Mutating a three-helix minibinder against a hemerythrin-like domain

A patch of methionines and branched hydrocarbon side chains, bordered by acids and lysines, poses two chemical problems at once. A binder must cover the greasy surface while finding suitable partners for the charges around it. Such a patch lay across the helices of this target, a hemerythrin-like domain-containing protein from Campylobacterota.

Target sequence: MFFDLFSSKNKKIVKRWMKEHEEIVTLAHKIIAAYSSNNHILAKKELISLNNTAVNHLMNEDIELYKLLKKRNDMHHKIESDIKKFKENFSETKINLMKFLTYYSKAETPLDESFFDQFNSLVGILGERIDFEENNLYQKLEAI

Starting binder, 72 residues: MTRKEIIAMLLKTIKFMKRRLAKAKGPKTKDDYRFLIGVAQTAYDTGKDLAFSLRVVLWTLPDVLERDDAEQ

Folding the sequences together gives this model.
């Protein structure tokens, strides 16, 4: 137990990001459940929380990944290509996510039929990002 | 950054994005500039969510600029 307190910096960062992933997934499920129960007040409240949690997580993650790319040495070359491809593939989804969250998080914007379709699509794409990070990228980050 | 520095940066970024919008060619690129201008302008006008709104704009704008440059 004592040695678990001295995990490497990268292992601590990955552990934090995995907790943030759990929060994001939990909020997404809460939003779906609230909307499906016609509780739009609760769905909006949870959507505002998701906007803050997901956007901050993604921004902080991008900052830390950029820092790792700047520290070029032999240990980091193996993940550089994966990080670049991941960022390029997510770029269009990032903008669409920002537009969606900004529009529907406003108190006056009704959660209409288009909201639910778009939300399910974006949650699917976020889930793919989360799966890639946890099953590939994070494992490589912990090994550095 | 202080509150005043964030407000000044929002104003400068709005002016910059408006200049880019005026020259943008792609409809999606124009819409993306309008979105980012709207986020920054709302924060500037209301004084609410200043730091968060500036971070969102500055985090997102490079992607829009890259696509805009490729379309020129």
């Amino acid at each position: 137990m004592f040695f678990d307190l001295f995990s490497s910096k990268n292992k601590k960062i990955v552990k934090r990001w995995m907790k943030e992933h759990e929060e994001i997934v939990t909020l997404a499920h809460k939003i779906i459940a609230a909307y499906s129960s016609n509780n739009h007040i609760l769905a909006k409240k949870e959507l505002i929380s998701l906007n803050n949690t997901a956007v901050n997580h993604l921004m902080n993650e991008d900052i830390e990944l950029y820092k790792l790319l700047k520290k070029r040495n032999d240990m980091h070359h193996k993940i550089e290509s994966d990080i670049k491809k991941f960022k390029e593939n997510f770029s269009e989804t990032k903008i669409n996510l920002m537009k969606f969250l900004t529009y529907y998080s406003k108190a006056e914007t009704p959660l209409d039929e288009s909201f639910f379709d778009q939300f399910n699509s974006l949650v699917g794409i976020l889930g793919e990002r989360i799966d890639f990070e946890e099953n590939n990228l994070y494992q490589k980050l912990e090994a550095i | 950054m202080t509150r005043k520095e964030i407000i000044a940066m929002l104003l400068k970024t709005i002016k910059f994005m408006k200049r880019r919008l005026a020259k943008a060619k792609g409809p999606k690129t124009k819409d993306d500039y309008r979105f980012l201008i709207g986020v920054a302008q709302t924060a500037y006008d209301t004084g609410k969510d200043l730091a968060f709104s500036l971070r969102v704009v500055l985090w997102t704008l490079p992607d829009v600029l890259e696509r805009d440059d490729a379309e020129q």

Nothing was measured in a laboratory: all structures were computed, and each effect was judged by a prediction model's score for the interface.

In the starting model, the binder's second helix laid Phe35 against the target's Met98, Lys99 and Thr102. Its third helix set Trp59 among the target's Leu58, Met59, Asp62, Lys94 and Met98. Salt bridges joined the binder's Lys28 and Arg67 to the target's Glu92, its Asp32 to Lys99, and its Asp63 to Lys94. Each step mutated only the binder and was compared with the current lead, initially this design.

The first step put glutamine in place of Asp32 and tyrosine in place of Phe35, and the binder was predicted to bind far worse. The model could not place it reliably, so the new contacts were unknown. Glutamine lacked the charge that had paired with the target's Lys99, and tyrosine added a hydroxyl near its Met98. Either might have contributed.

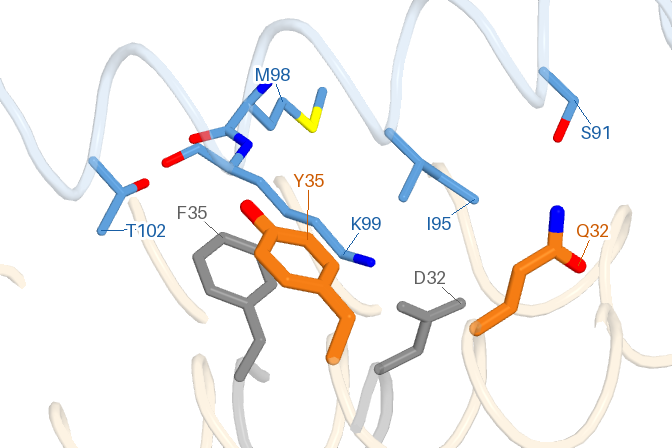
Tyrosine at 35 and glutamine at 32 near the target's Met98, Lys99 and Thr102, with old side chains gray, new ones orange and target residues blue. The close-ups each come from a single predicted structure, whose polar contacts are dashed; the description keeps to bonds found in a majority of the models.

Isoleucine in place of Val56, on the third helix, left the modelled interaction about the same. Valine had grazed the target's Val55, Met59 and Met98, while isoleucine grazed only Met98. The extra carbon apparently found nothing to fill, and valine stayed.

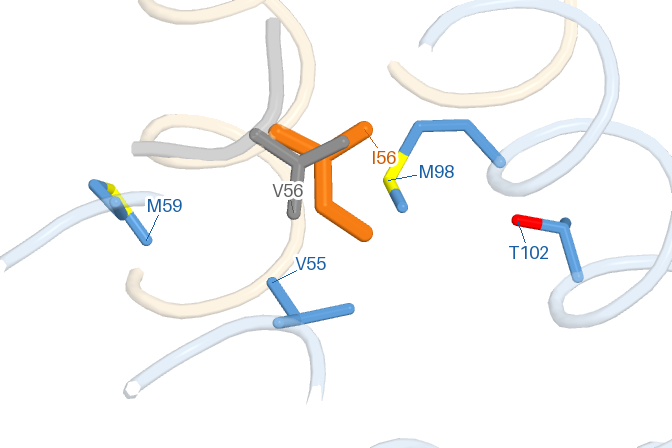
Isoleucine at 56 with the target's Val55, Met59 and Met98.

Aspartate in place of Phe52, with tyrosine in place of both Trp59 and Arg67, was inferior by the score. Aspartate gave up the ring's contact with the target's Val55 and Asn56. Tyr59 kept tryptophan's neighbours but lost the hydrogen bond to the target's Asp62. Tyr67 reached the target's Ile95, but neither it nor the binder's Lys28 formed a salt bridge with Glu92. The cost could not be divided among the mutations.

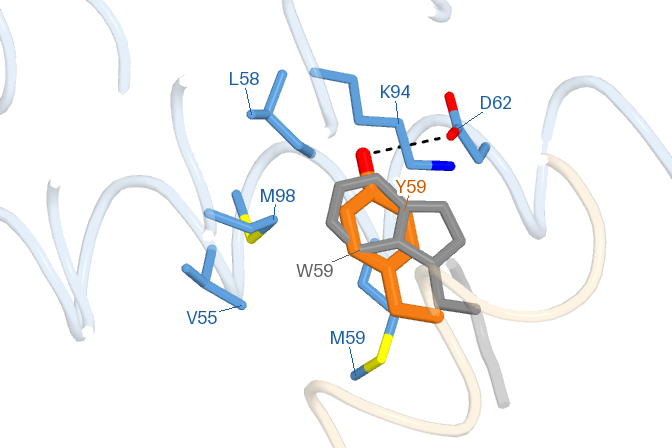
Tyrosine at 59 among the target's Leu58, Met59, Asp62, Lys94 and Met98.

With isoleucine in place of Thr60, the binder was predicted to bind better. Threonine had only brushed the target's Ile95 and Met98, whereas isoleucine rested against both and against Lys94. The binder's Val56 also settled onto Met98, although Trp59 lost a backbone hydrogen bond to Lys94. Exchanging a hydroxyl for more hydrocarbon probably suited this oily surface. This design became the current lead.

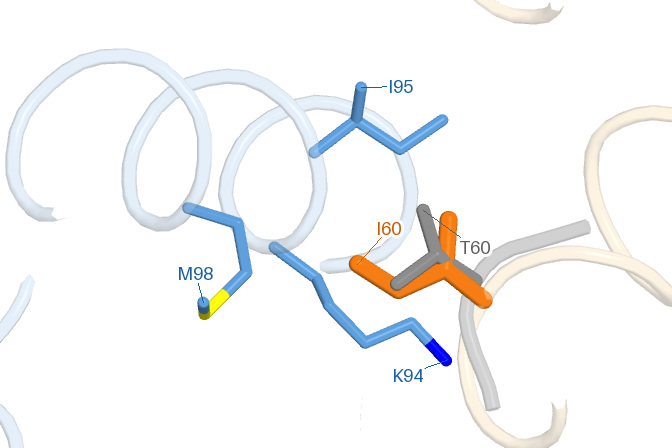
Isoleucine at 60 beside the target's Lys94, Ile95 and Met98.

Next came glutamine in place of Asp32 and glutamate in place of both Arg55 and Asp63, and the modelled interaction got much weaker. Gln32 lost the salt bridge to the target's Lys99, which the binder's Asp31 took over. Glu55 lost arginine's hydrogen bonds to the target's Asn56 and Asn60. Glu63 still paired with the target's Lys94 but no longer bonded to Ser91. Together, these polar losses plausibly explained the drop.

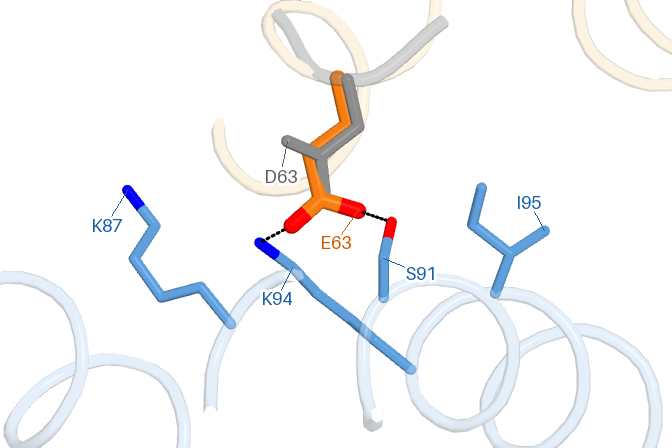
Glutamate at 63 near the target's Ser91 and Lys94.

Lysine in place of Phe35, leucine in place of Val39 and tyrosine in place of Trp59 were predicted to destabilize the complex severely. No dependable arrangement emerged. Val39 had been marginal, at the target's Thr102, but both aromatic residues had covered its Met98. Shrinking one and charging the other, beside the target's Lys99, may have undone that cover.

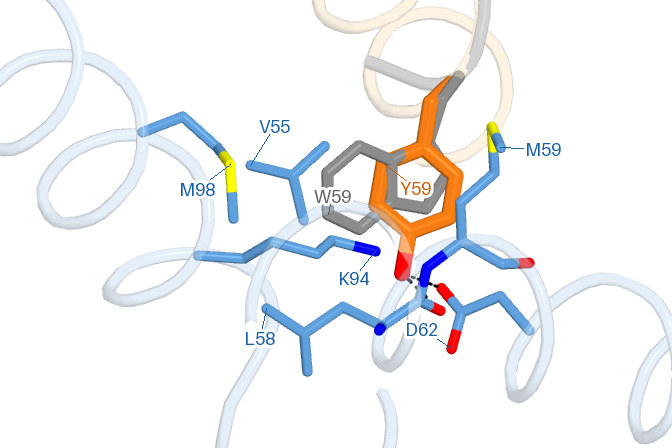
Tyrosine at 59 with the target's Leu58, Met59, Asp62 and Met98.

Glutamate in place of Asp32, alone, was predicted to bind worse. The longer acid still touched the target's Ile95, but it lost the salt bridge to Lys99 and lay near the like-charged Glu92. The binder's Asp31 again picked up Lys99, evidently without making up the difference. Keeping the charge was not enough, which suggested that reach mattered too.

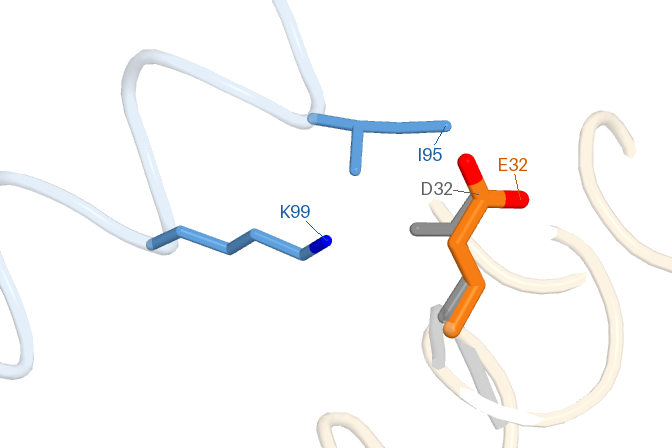
Glutamate at 32 beside the target's Ile95 and Lys99.

Glutamine in place of Asp31 together with valine in place of Phe52 was far inferior by the score. Gln31 gained a hydrogen bond to the target's Lys99, but valine fell short of the target's Val55, which the ring had covered. The binder's Asp32 and Val56 also slipped off Ile95 and Met98, respectively, suggesting a wider loosening.

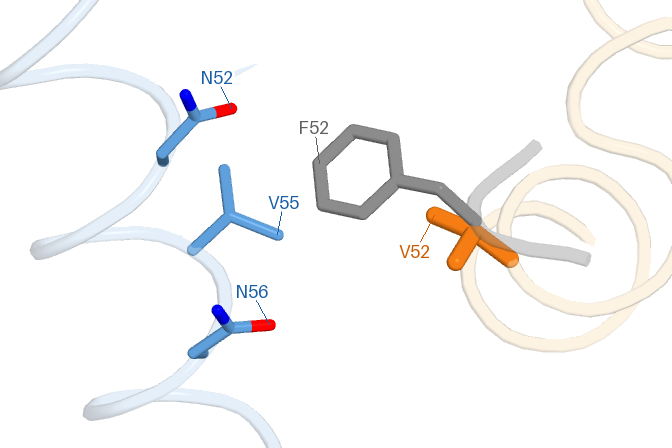
Valine at 52 with the target's Asn52, Val55 and Asn56.

The modelled interaction got much weaker with histidine in place of Arg55 and phenylalanine in place of Trp59. Histidine stayed on the target's Met59 but lost the hydrogen bonds to Asn56 and Asn60. Phenylalanine, smaller than tryptophan and without its ring NH, lost contact with the target's Val55 and Met98 and could not bond to Asp62. Both shorter side chains probably cost something.

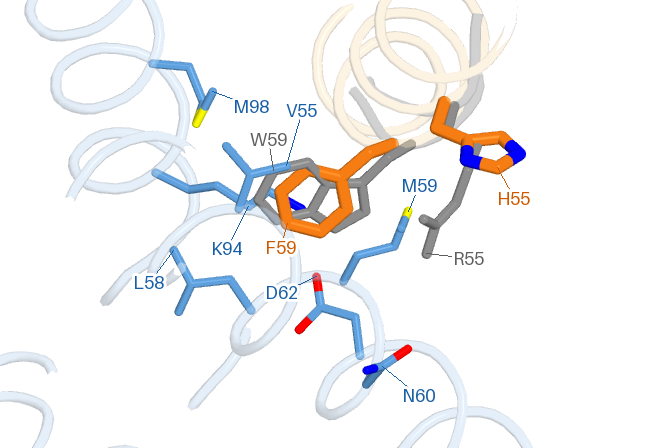
Phenylalanine at 59 and histidine at 55 near the target's Met59, Asn60, Asp62 and Met98.

Glutamate in place of Met9, on the first helix, and asparagine in place of Val64, on the third, were predicted to stabilize the complex. Neither new residue touched the target consistently, and valine had merely skimmed its Ile95, so the contacts did not explain the gain. Both mutations entered the current lead.

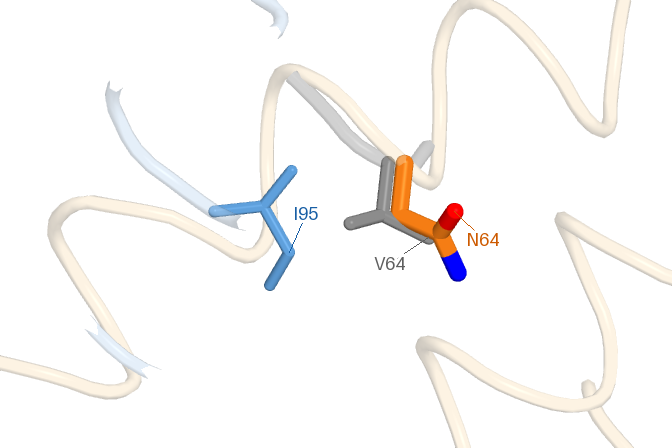
Asparagine at 64 with the target's Ile95.

Tyrosine in place of Phe35, now with threonine in place of Val39, was predicted to bind worse. Position 39 stayed off the target. Tyrosine kept the ring's contacts and added hydrogen bonds to the target's Thr102 and the backbone of Met98. A hydroxyl must shed water to make such bonds, so they may have gained little, though threonine could also have been responsible.

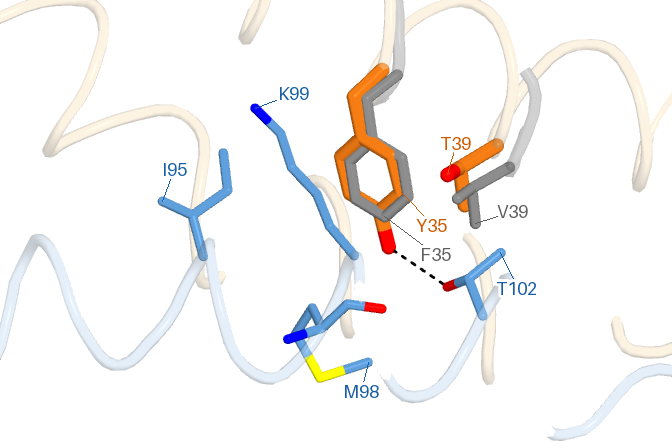
Tyrosine at 35 and threonine at 39 near the target's Met98, Lys99 and Thr102.

Threonine in place of Ile6, glycine in place of Asp49 and valine in place of Ile60 gave a design inferior by the score. The first two, in the first helix and a loop, lay away from the target. Valine touched the target's Lys94 and Ile95 but no longer Met98. That fitted a need for a longer side chain at 60, although effects on the binder's fold could not be excluded.

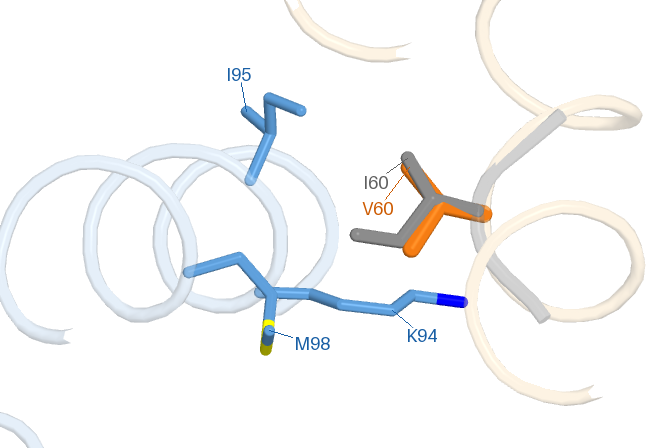
Valine at 60 beside the target's Lys94, Ile95 and Met98.

With arginine in place of Phe52, leucine in place of Ile60 and valine in place of Asn64, the modelled interaction got stronger. Arginine traded the ring's contact with the target's Val55 and Met59 for light touches on Asn51, Asn52, Val55 and Asn56, a largely polar edge. Leucine held the target's Ile95 and Met98 and added Lys94, while the restored valine skimmed Ile95. No mutation could be credited alone, and all three passed into the current lead.

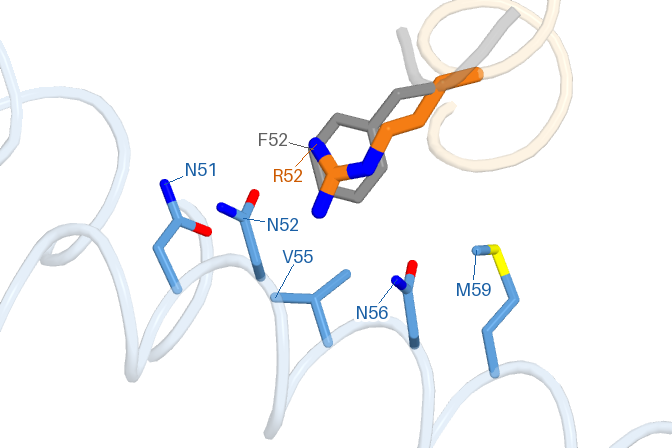
Arginine at 52 near the target's Asn51, Asn52, Val55 and Asn56.

Glutamate in place of Asp31, glycine in place of Asp32 and proline in place of Arg52 were predicted to destabilize the complex greatly. Glu31 formed a salt bridge with the target's Lys99, but positions 32 and 52 lost touch with the target, and the binder's Val56 came away from Met59 and Met98. Glycine and proline also tend to disrupt helices, which may have compounded the losses.

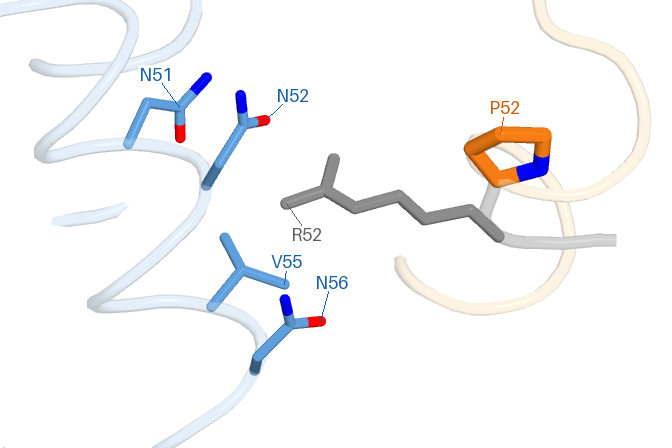
Proline at 52 with the target's Asn51, Asn52, Val55 and Asn56.

A binder with arginine in place of Phe35 and phenylalanine in place of Asp63 was predicted to bind far worse. Its position on the target was uncertain. Presumably a positive charge was ill suited to the surface by the target's Met98 and Lys99, and phenylalanine could not replace the salt bridge to Lys94.

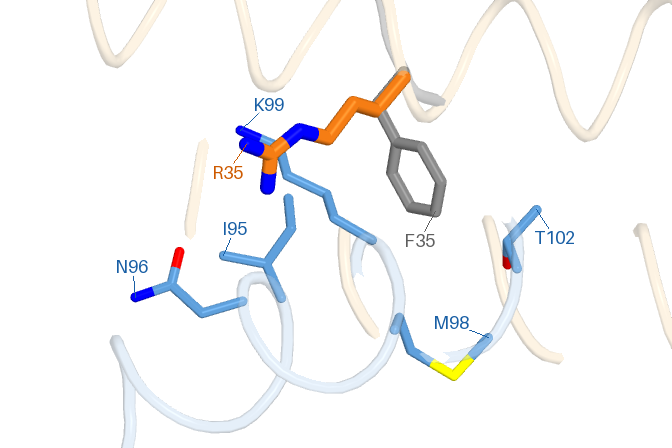
Arginine at 35, laid onto the earlier design's pose, near the target's Ile95, Met98, Lys99 and Thr102.

Tyrosine in place of Leu36 and glutamate in place of Arg52 proved far inferior by the score, again without a trustworthy placement. Leucine had made no lasting contact with the target, so a bulkier ring might have disturbed the binder's own core. Glutamate reversed the charge facing the target's asparagines. The cause remained unresolved.

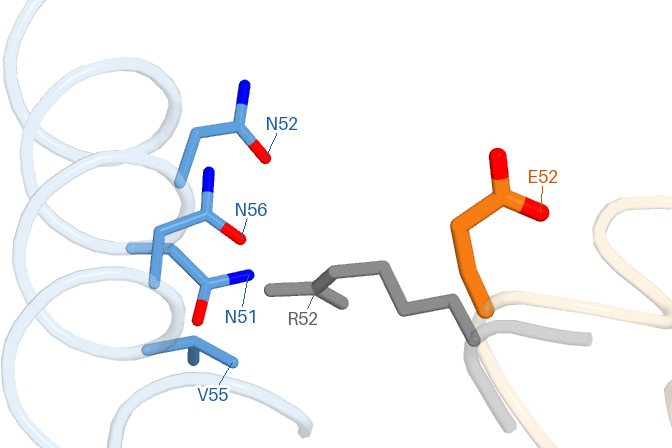
Glutamate at 52 with the target's Asn51, Asn52, Val55 and Asn56.

Tyrosine in place of Lys28 and arginine in place of Trp59 made the modelled interaction much weaker, and the binder found no convincing seat. Tyrosine removed a charge that had paired with the target's Glu92. Arginine could in principle have paired with the target's Asp62, but it was probably a poor substitute for a broad ring against Leu58, Met59 and Met98.

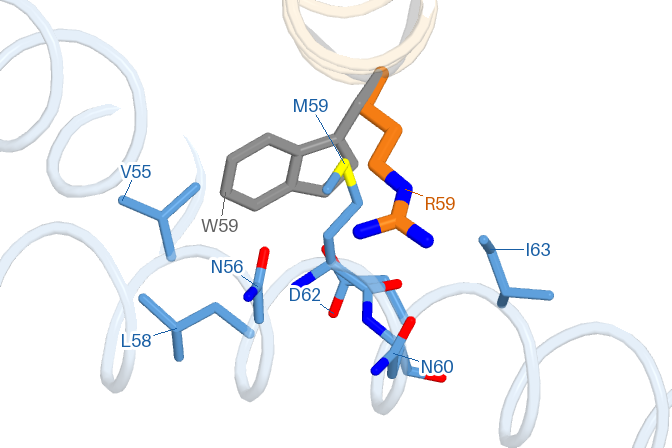
Arginine at 59, laid onto the earlier design's pose, near the target's Leu58, Met59 and Asp62.

Valine in place of Phe35 and glutamate in place of Arg55 were predicted to bind far worse. Valine kept the target's Met98 and Lys99 but lost Ile95 and Thr102, while glutamate leaned on Met59. The binder's Val56 and Trp59 both left Met98, and Val56 also left Met59. The smaller residue at 35 may have let the nonpolar cluster shift, though glutamate's part was not separated.

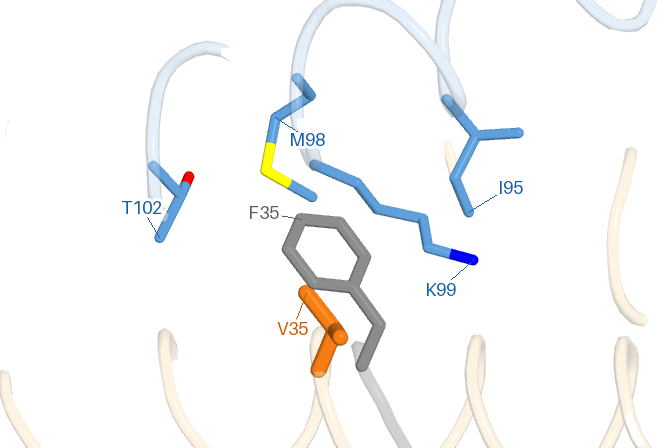
Valine at 35 beside the target's Ile95, Met98, Lys99 and Thr102.

The best design was therefore the one from the thirteenth step, with glutamate in place of Met9, arginine in place of Phe52 and leucine in place of Thr60. It was predicted to bind far better than the start, with a confidently modelled interface.

Final binder: MTRKEIIAELLKTIKFMKRRLAKAKGPKTKDDYRFLIGVAQTAYDTGKDLARSLRVVLWLLPDVLERDDAEQ

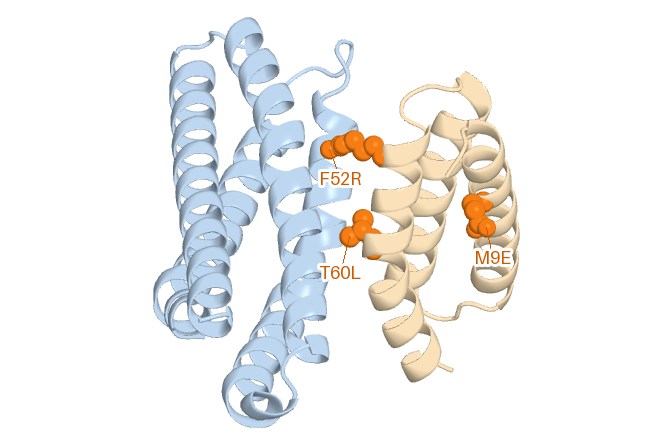
The final complex, with the target pale blue, the binder pale orange and the side chains that differ from the start as orange spheres.

The predictions favored a nonpolar cluster around the target's Met98, built from the binder's Phe35, Val56, Trp59 and a leucine or isoleucine at 60. Tryptophan also supplied a hydrogen bond to the target's Asp62. Around this cluster they favored the binder's short acids, Asp32 and Asp63, facing the target's Lys99 and Lys94, and its positive Lys28 and Arg67 facing Glu92. At the edge, the better designs kept Arg55 and had arginine or phenylalanine at 52. They avoided smaller or charged residues at 35 and 59, a longer or neutral residue at 32, and acids, valine or proline at 52. The preferences at 32 and 60 had support from single mutations, while the others rested on modelled contacts and combined changes.